# Side-chain changes in a minibinder against Tdi1

The target is a Mesorhizobium protein containing a Tdi1 domain, a type VI secretion system immunity domain. Its site spans helices, strands and loops, with both acidic and hydrophobic patches. All structures and outcomes here were computed rather than measured, with each effect judged by comparing predicted interfaces.

Target sequence: MLQIAMPCEEIDCSGLFDAWVWRIPATHSPLMIGHFGDTVFGAPDGSHWLLSILDGDYQLIARSPADFNLLNKNPQNMDDWFCWNWAAMAFENGIVPKEGQCLGWKIAPALGGRIGIEEIMIYPRRAYLSIQGQLLRQVNQA

Starting binder, 65 residues: MKKSRADRRRERKRAERLKQFSPAQLRRIAASAIEIIERTRAGLSPEELETFNPPKPKKFGGIDV

Predicted complex (target, then binder):
């Protein structure tokens, strides 16, 4: 059974978020990454923040590690944070990323692309995060 | 599959984002997306290229690009 998200210490995250420096404070560190690249970061004060690869948002989700651990027991939060319902659907359809890969959307959903099982494909993880970071910078800046 | 609360929220956010752009802006963003994808493709290993086949965008927000 695949995990909903992976501890970032178990993967090589060096350079992985280089296209996201416009969004992520330099003092925050990646903690857990979902199959679509959505990533929970930790701040120095213990707060937990979510980077949404799909929307380019960076939002506070928990004020402490203890709060995060309580919130992550709620399946709705797993889907809110990591698109778990779509990841599970992809796995059921044989779309399973290997090491160094992630799931991603064929059309840039931030610009109106459809969400659906037919729109999911496998990307090299570094490539997908780089593409999304560059694209979402444009649509999130005035 | 039935859309979740999160899916409906994501769809609303994306729809609101598209409203802020003119057709000319959407075409520029689409062209930039194509360029980003092609630069990324140029840096991939042969193994990575085997799965890297995202479709080119043809419409953004109902605008042909």
């Amino acid at each position: 059974m695949l995990q909903i998200a992976m501890p970032c210490e178990e993967i090589d995250c060096s350079g992985l978020f280089d296209a996201w420096v416009w969004r992520i404070p330099a003092t925050h560190s990646p903690l857990m990454i979902g199959h679509f690249g959505d990533t929970v970061f930790g701040a120095p004060d213990g707060s937990h923040w979510l980077l949404s690869i799909l929307d380019g948002d960076y939002q506070l989700i928990a004020r402490s590690p203890a709060d995060f651990n309580l919130l992550n027991k709620n399946p709705q939060n797993m889907d809110d944070w990591f698109c778990w319902n779509w990841a599970a659907m992809a796995f059921e359809n044989g779309i399973v990323p290997k090491e160094g890969q992630c799931l991603g959307w064929k059309i840039a959903p931030a610009l109106g692309g459809r969400i659906g099982i037919e729109e999911i494909m496998i990307y090299p993880r570094r490539a997908y995060l780089s593409i999304q970071g560059q694209l979402l910078r444009q649509v999130n800046q005035a | 599959m039935k859309k979740s609360r999160a899916d409906r929220r994501r769809e609303r956010k994306r729809a609101e984002r598209l409203k802020q752009f003119s057709p000319a802006q959407l075409r520029r963003i689409a062209a930039s997306a194509i360029e980003i994808i092609e630069r990324t493709r140029a840096g991939l290993s042969p193994e990575e290229l085997e799965t890297f086949n995202p479709p080119k965008p043809k419409k953004f927000g109902g605008i042909d690009v």

The binder's first helix faced target Asp55, Asp57 and Asp80, while its second lay along target Ile131 and Gln134. Each candidate was made from the best design so far and compared with it.

## R10E

Binder Arg10, in the first helix, hydrogen-bonded to the backbone of target Asp80. With glutamate there, predicted binding was about the same, so arginine stayed. Glu10 put a negative charge near target Asp55, and neighboring binder residues lost contacts with Asp79 and Asp80. New packing on target Ile115 and Leu135 may have compensated.

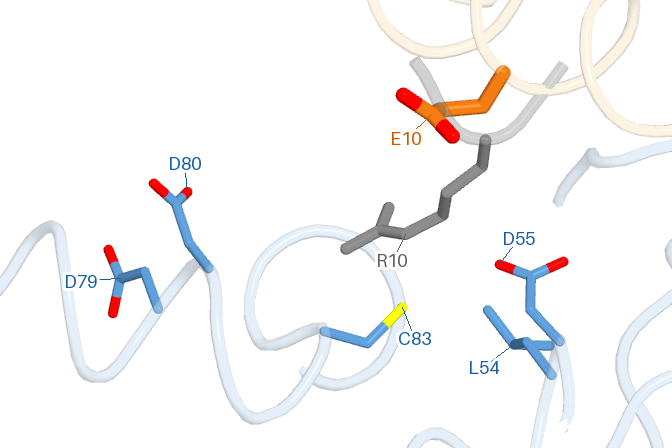
R10E near target Asp55 and Asp80, with the old side chain gray, the new one orange and target residues blue. Each close-up shows one of several predicted models, with close polar atoms joined by dashes; the discussion ignores those that don't recur across predictions.

## R39N

In the second helix, binder Arg39 hydrogen-bonded to target Gln134. The asparagine candidate was neither a better nor a poorer predicted binder and was set aside. Asn39 made no steady contact, suggesting that the original bond contributed little.

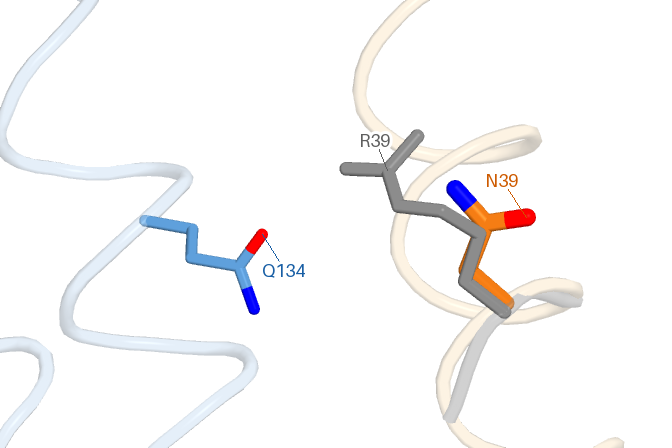
R39N beside target Gln134.

## R14H

Binder Arg14, in the first helix, packed on target Pro109 and Ala110 and bonded to the Pro109 backbone. Histidine left the prediction essentially level and was not kept. It retained the packing and bonded to target Asp55 and the Leu54 backbone, but contacts with Asp79 and Asp80 disappeared elsewhere, plausibly an even trade.

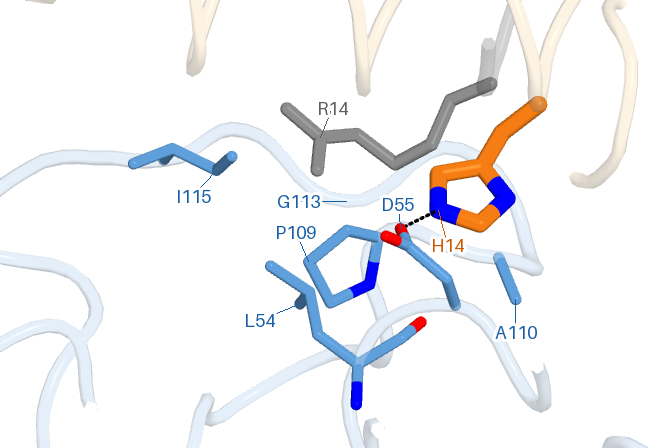
R14H among target Leu54, Asp55, Pro109 and Ala110.

## R10H/A33Y

Binder Arg10 bonded to the backbone of target Asp80, while Ala33, in the second helix, only grazed target Leu135. This candidate was a better predicted binder, and both changes were carried forward. His10 packed on target Leu54 and bonded to Asp55, and Tyr33 covered target Leu111, Ile131 and Leu135. An aromatic ring suits such a hydrophobic patch, but this comparison could not divide the credit.

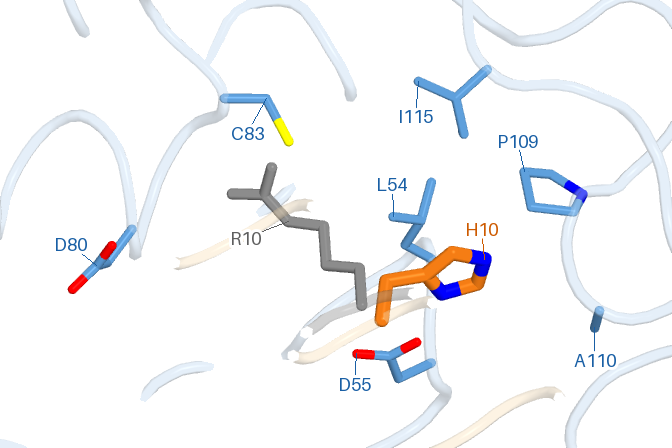
R10H with target Leu54, Asp55, Asp80 and Pro109.

## Y33W

Binder Tyr33 rested on target Leu111, Ile131 and Leu135. Tryptophan made a poorer predicted binder. Of those partners it kept only Leu135, and binder Pro54 and Pro55 lost packing too. The larger ring probably fitted the space badly.

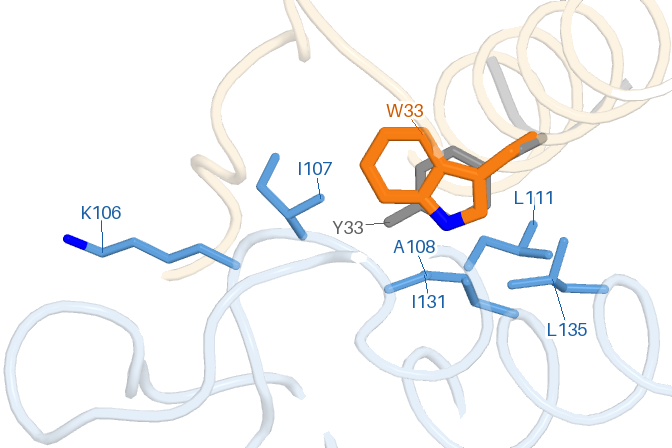
Y33W near target Leu111, Ile131 and Leu135.

## Y33T

Next, threonine replaced the same tyrosine over that hydrophobic patch. Again the result was a poorer predicted binder, so Tyr33 remained. Thr33 scarcely reached target Leu135, much like the original alanine. The position appeared to need a side chain that both filled and fitted the patch.

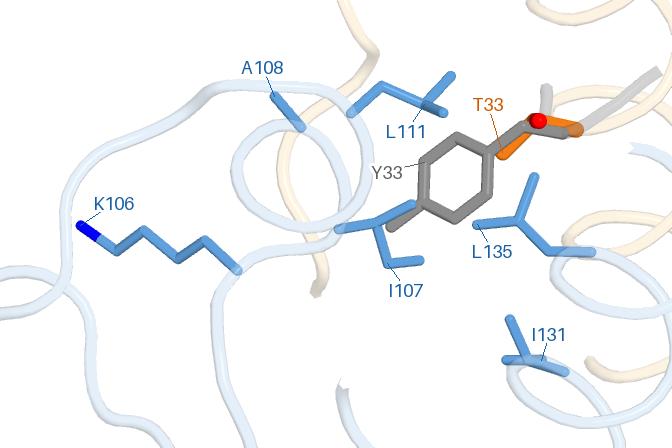
Y33T near target Leu111, Ile131 and Leu135.

## A6R

Binder Ala6, early in the first helix, only brushed target Asp80. Arginine gave a better predicted binder and joined the best design so far. It formed a salt bridge with target Asp38, bonded to the Asp80 and Trp81 backbones and packed on Cys83. Binder His10 and Arg14 also gained bonds to the target Pro109 backbone. Reaching surface that alanine left uncovered probably helped.

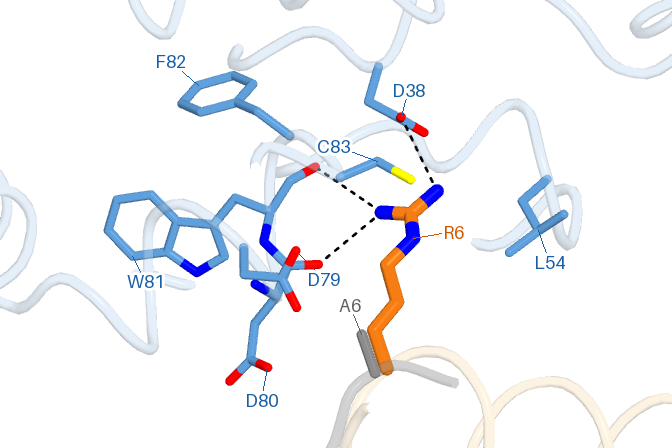
A6R among target Asp38, Asp80, Trp81 and Cys83.

## D7R/L44V

Binder Asp7, in the first helix, hydrogen-bonded to target Trp86, and Leu44, in the loop after the second helix, lightly touched target Pro124 and Ala127. The pair produced a far poorer predicted binder and was dropped. The binder could not be placed reliably, so no contacts could explain the loss, and either change could have caused it.

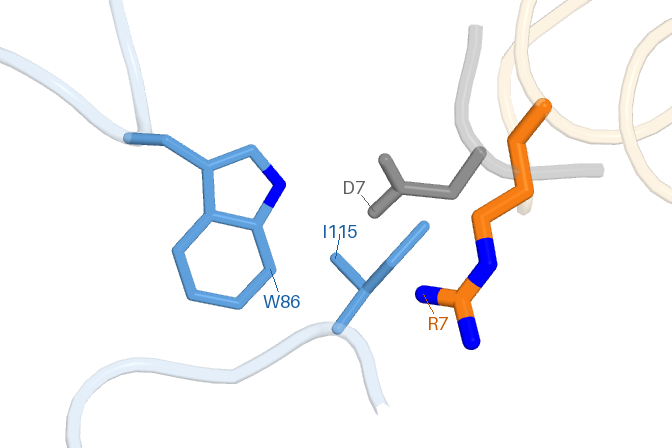
D7R with target Trp86 and Ile115.

## R17K

Binder Arg17, in the first helix, formed a salt bridge with target Asp57, bonded to Asn140 and the Asp55 backbone, and packed on Val139. Lysine made no real difference to predicted binding, and arginine stayed. Lys17 preserved all these contacts, so either long, positive side chain seemed adequate.

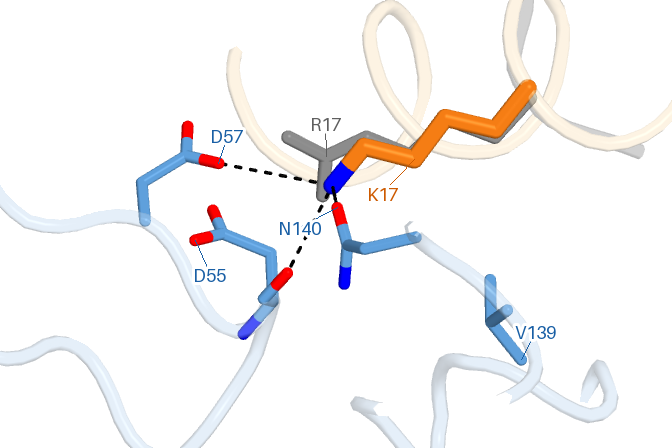
R17K among target Asp55, Asp57, Val139 and Asn140.

## R6G/P55Y

Binder Arg6 engaged target Asp38, Asp80, Trp81 and Cys83, while Pro55, in the C-terminal loop, packed on target Lys106 and Ile107. A far poorer predicted binder resulted, and neither change was kept. Gly6 made only a backbone bond to Asp80, whereas Tyr55 retained proline's partners. Lost contacts at position 6 or a floppier loop could each have been responsible.

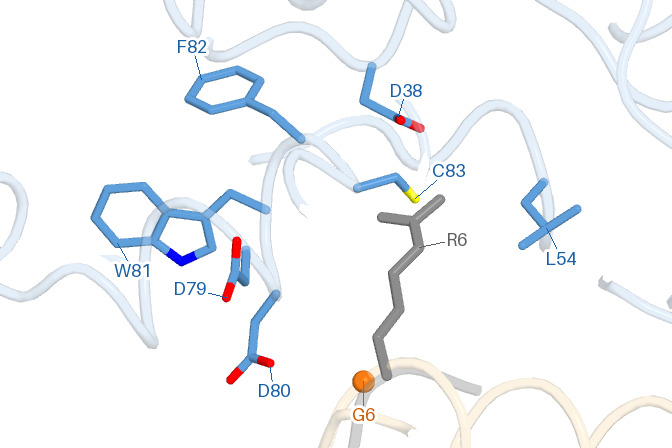
R6G near target Asp38, Asp80, Trp81 and Cys83.

## S32E

Binder Ser32, in the second helix, hydrogen-bonded to target Gln138. The glutamate candidate was a comparable predicted binder and was not adopted. Glu32 packed on Gln138 instead, suggesting that this particular bond was dispensable.

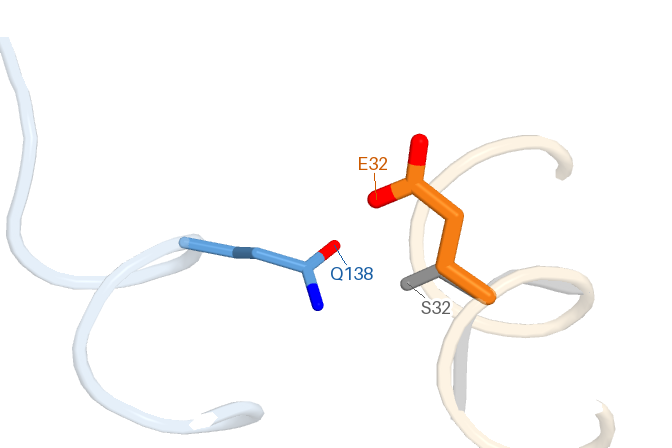
S32E beside target Gln138.

## H10Y

Binder His10 packed on target Leu54 and Pro109 and bonded to Asp55 and the Pro109 backbone. With tyrosine, predicted binding held steady, and histidine was retained. Tyr10 gave up the Asp55 bond but reached target Ile115 and the Ala110 backbone, while binder Lys13 and Arg14 lost some packing. As with the earlier glutamate, the position seemed tolerant.

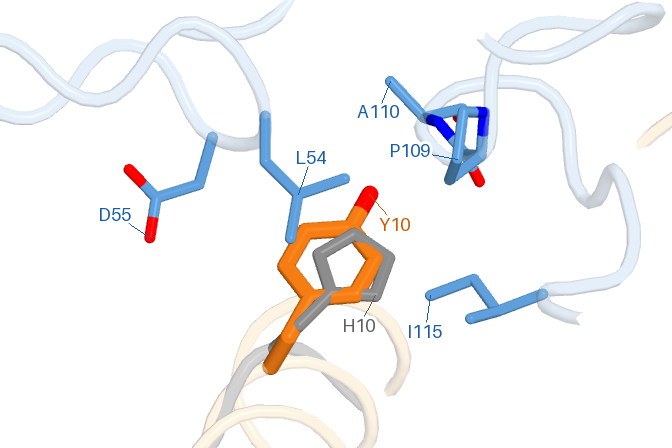
H10Y among target Leu54, Asp55, Pro109, Ala110 and Ile115.

## R6H

Binder Arg6 paired with target Asp38, bonded to the Asp80 and Trp81 backbones and lay against Cys83. Histidine gave an equivalent predicted binder, so Arg6 stayed. His6 packed on target Asp79, Asp80 and Cys83 without a salt bridge. Arginine's advantage over alanine therefore probably owed more to covering this surface than to charge.

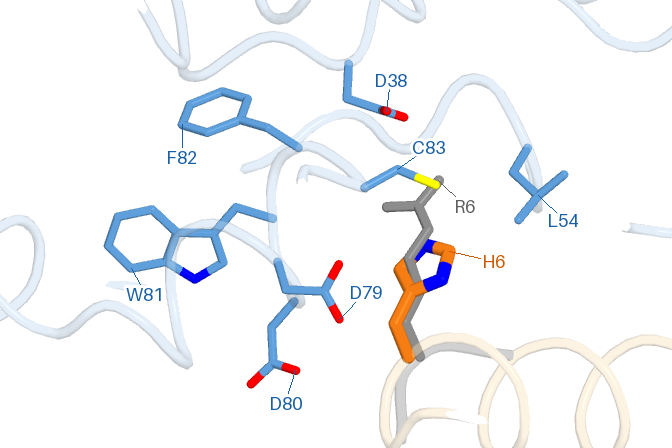
R6H near target Asp38, Asp79, Asp80 and Cys83.

## L44I

Binder Leu44 made only glancing contact with target Pro124 and Ala127. Its isomer isoleucine was a far poorer predicted binder and was discarded. Ile44 still grazed Pro124, but the binder shifted, losing contacts with target Gln134 and Gln138. The residue's own contacts did not explain this. Isoleucine, like the valine tried earlier, branches next to the backbone, which may have disturbed the loop.

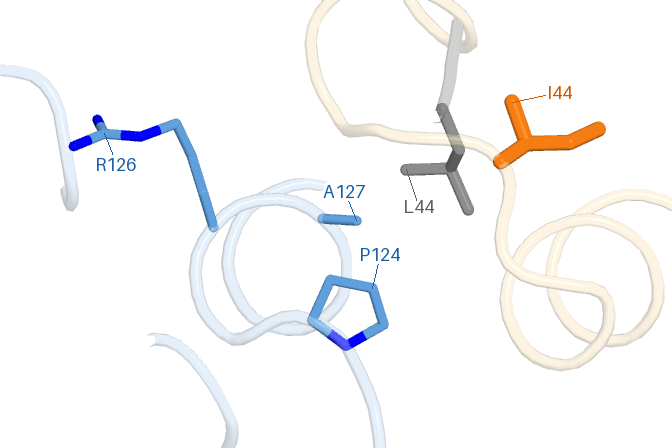
L44I near target Pro124, Arg126 and Ala127.

## E48S/P55G

Binder Glu48, in the third helix, packed on target Pro124, and Pro55 on target Lys106 and Ile107. Together the changes yielded a far poorer predicted binder and were dropped. Neither new residue held a steady contact, and the binder shifted, losing contacts with target Ala127, Gln134 and Gln138. Lost packing and added flexibility were plausible causes, though neither change was tested alone.

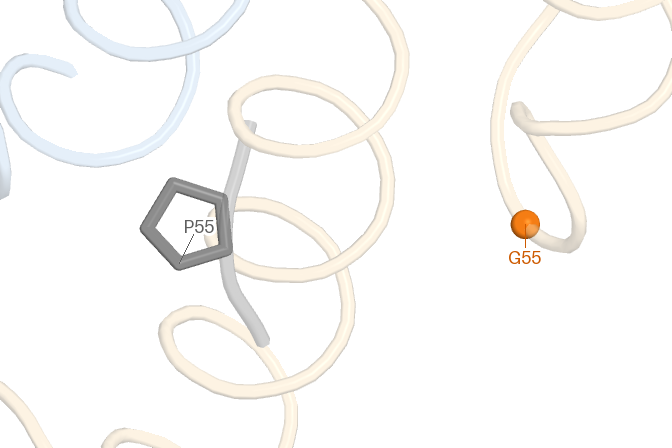
P55G, with the old binder laid onto the new pose and no target residue close enough to draw.

## I36H

Binder Ile36, in the second helix, packed on target Ile131 and Gln134. The histidine candidate was a better predicted binder and became the best design so far. His36 kept that packing and added hydrogen bonds to the side chain and backbone of target Ser130. A polar ring likely suited this boundary between hydrophobic and polar surface.

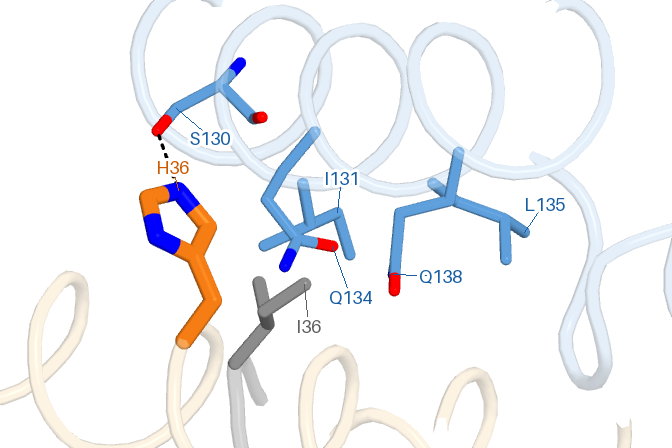
I36H among target Ser130, Ile131 and Gln134.

## G43I/K56W

Binder Gly43, ending the second helix, bonded through its backbone to target Arg126, and Lys56, in the C-terminal loop, skimmed target Ile107. This candidate was a poorer predicted binder and was not kept. Ile43 and Trp56 merely reproduced those contacts, while binder Asp7, Lys13 and Thr40 lost some of theirs. The extra bulk apparently found nothing to pack against, though which change hurt was unresolved.

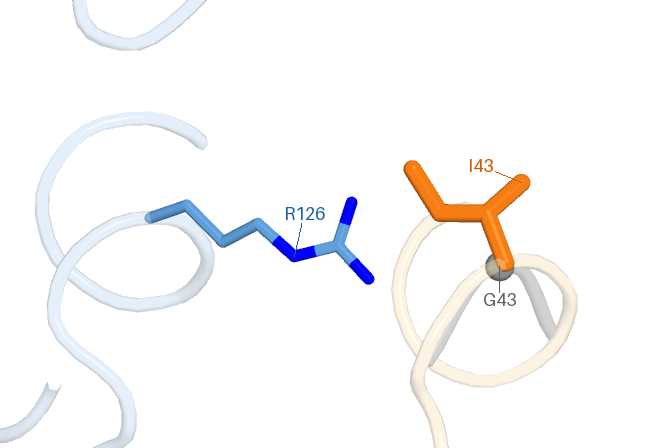
G43I beside target Arg126.

## The resulting design

The best design overall carried A6R/R10H/A33Y/I36H. It was a far better predicted binder than the start, with a confidently modelled interface.

Final sequence: MKKSRRDRRHERKRAERLKQFSPAQLRRIAASYIEHIERTRAGLSPEELETFNPPKPKKFGGIDV

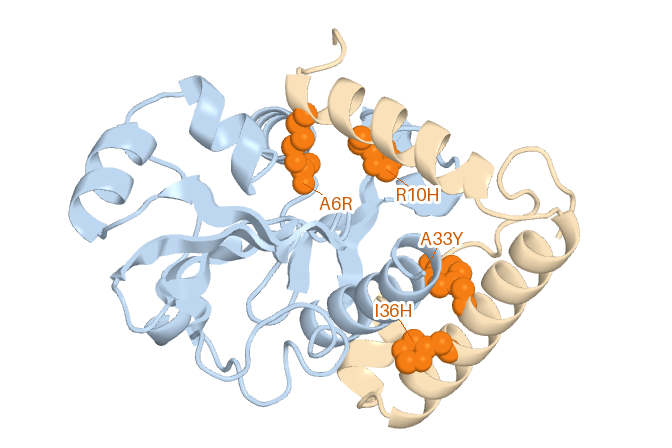
The final complex, with the target pale blue, the binder pale orange and side chains that differ from the start as orange spheres.

## What this target wants from a binder

On the binder's second helix, the predictions favored tyrosine at position 33, over target Leu111, Ile131 and Leu135, rather than threonine or tryptophan. At position 36 they favored histidine, which combined packing on target Ile131 with bonds to Ser130.

On the first helix, they favored a side chain at position 6 large enough to reach target Cys83, with arginine and histidine both serving. Either arginine or lysine suited position 17, beside target Asp57. Positions 10 and 14 engaged the target around Asp55 and Pro109 but tolerated the alternatives tried, as did positions 32 and 39.

The predictions also favored keeping binder Leu44 and avoiding isoleucine there, despite its sparse contacts. Keeping Asp7, Gly43, Glu48, Pro55 and Lys56 looked prudent too, although each was changed only as part of a pair.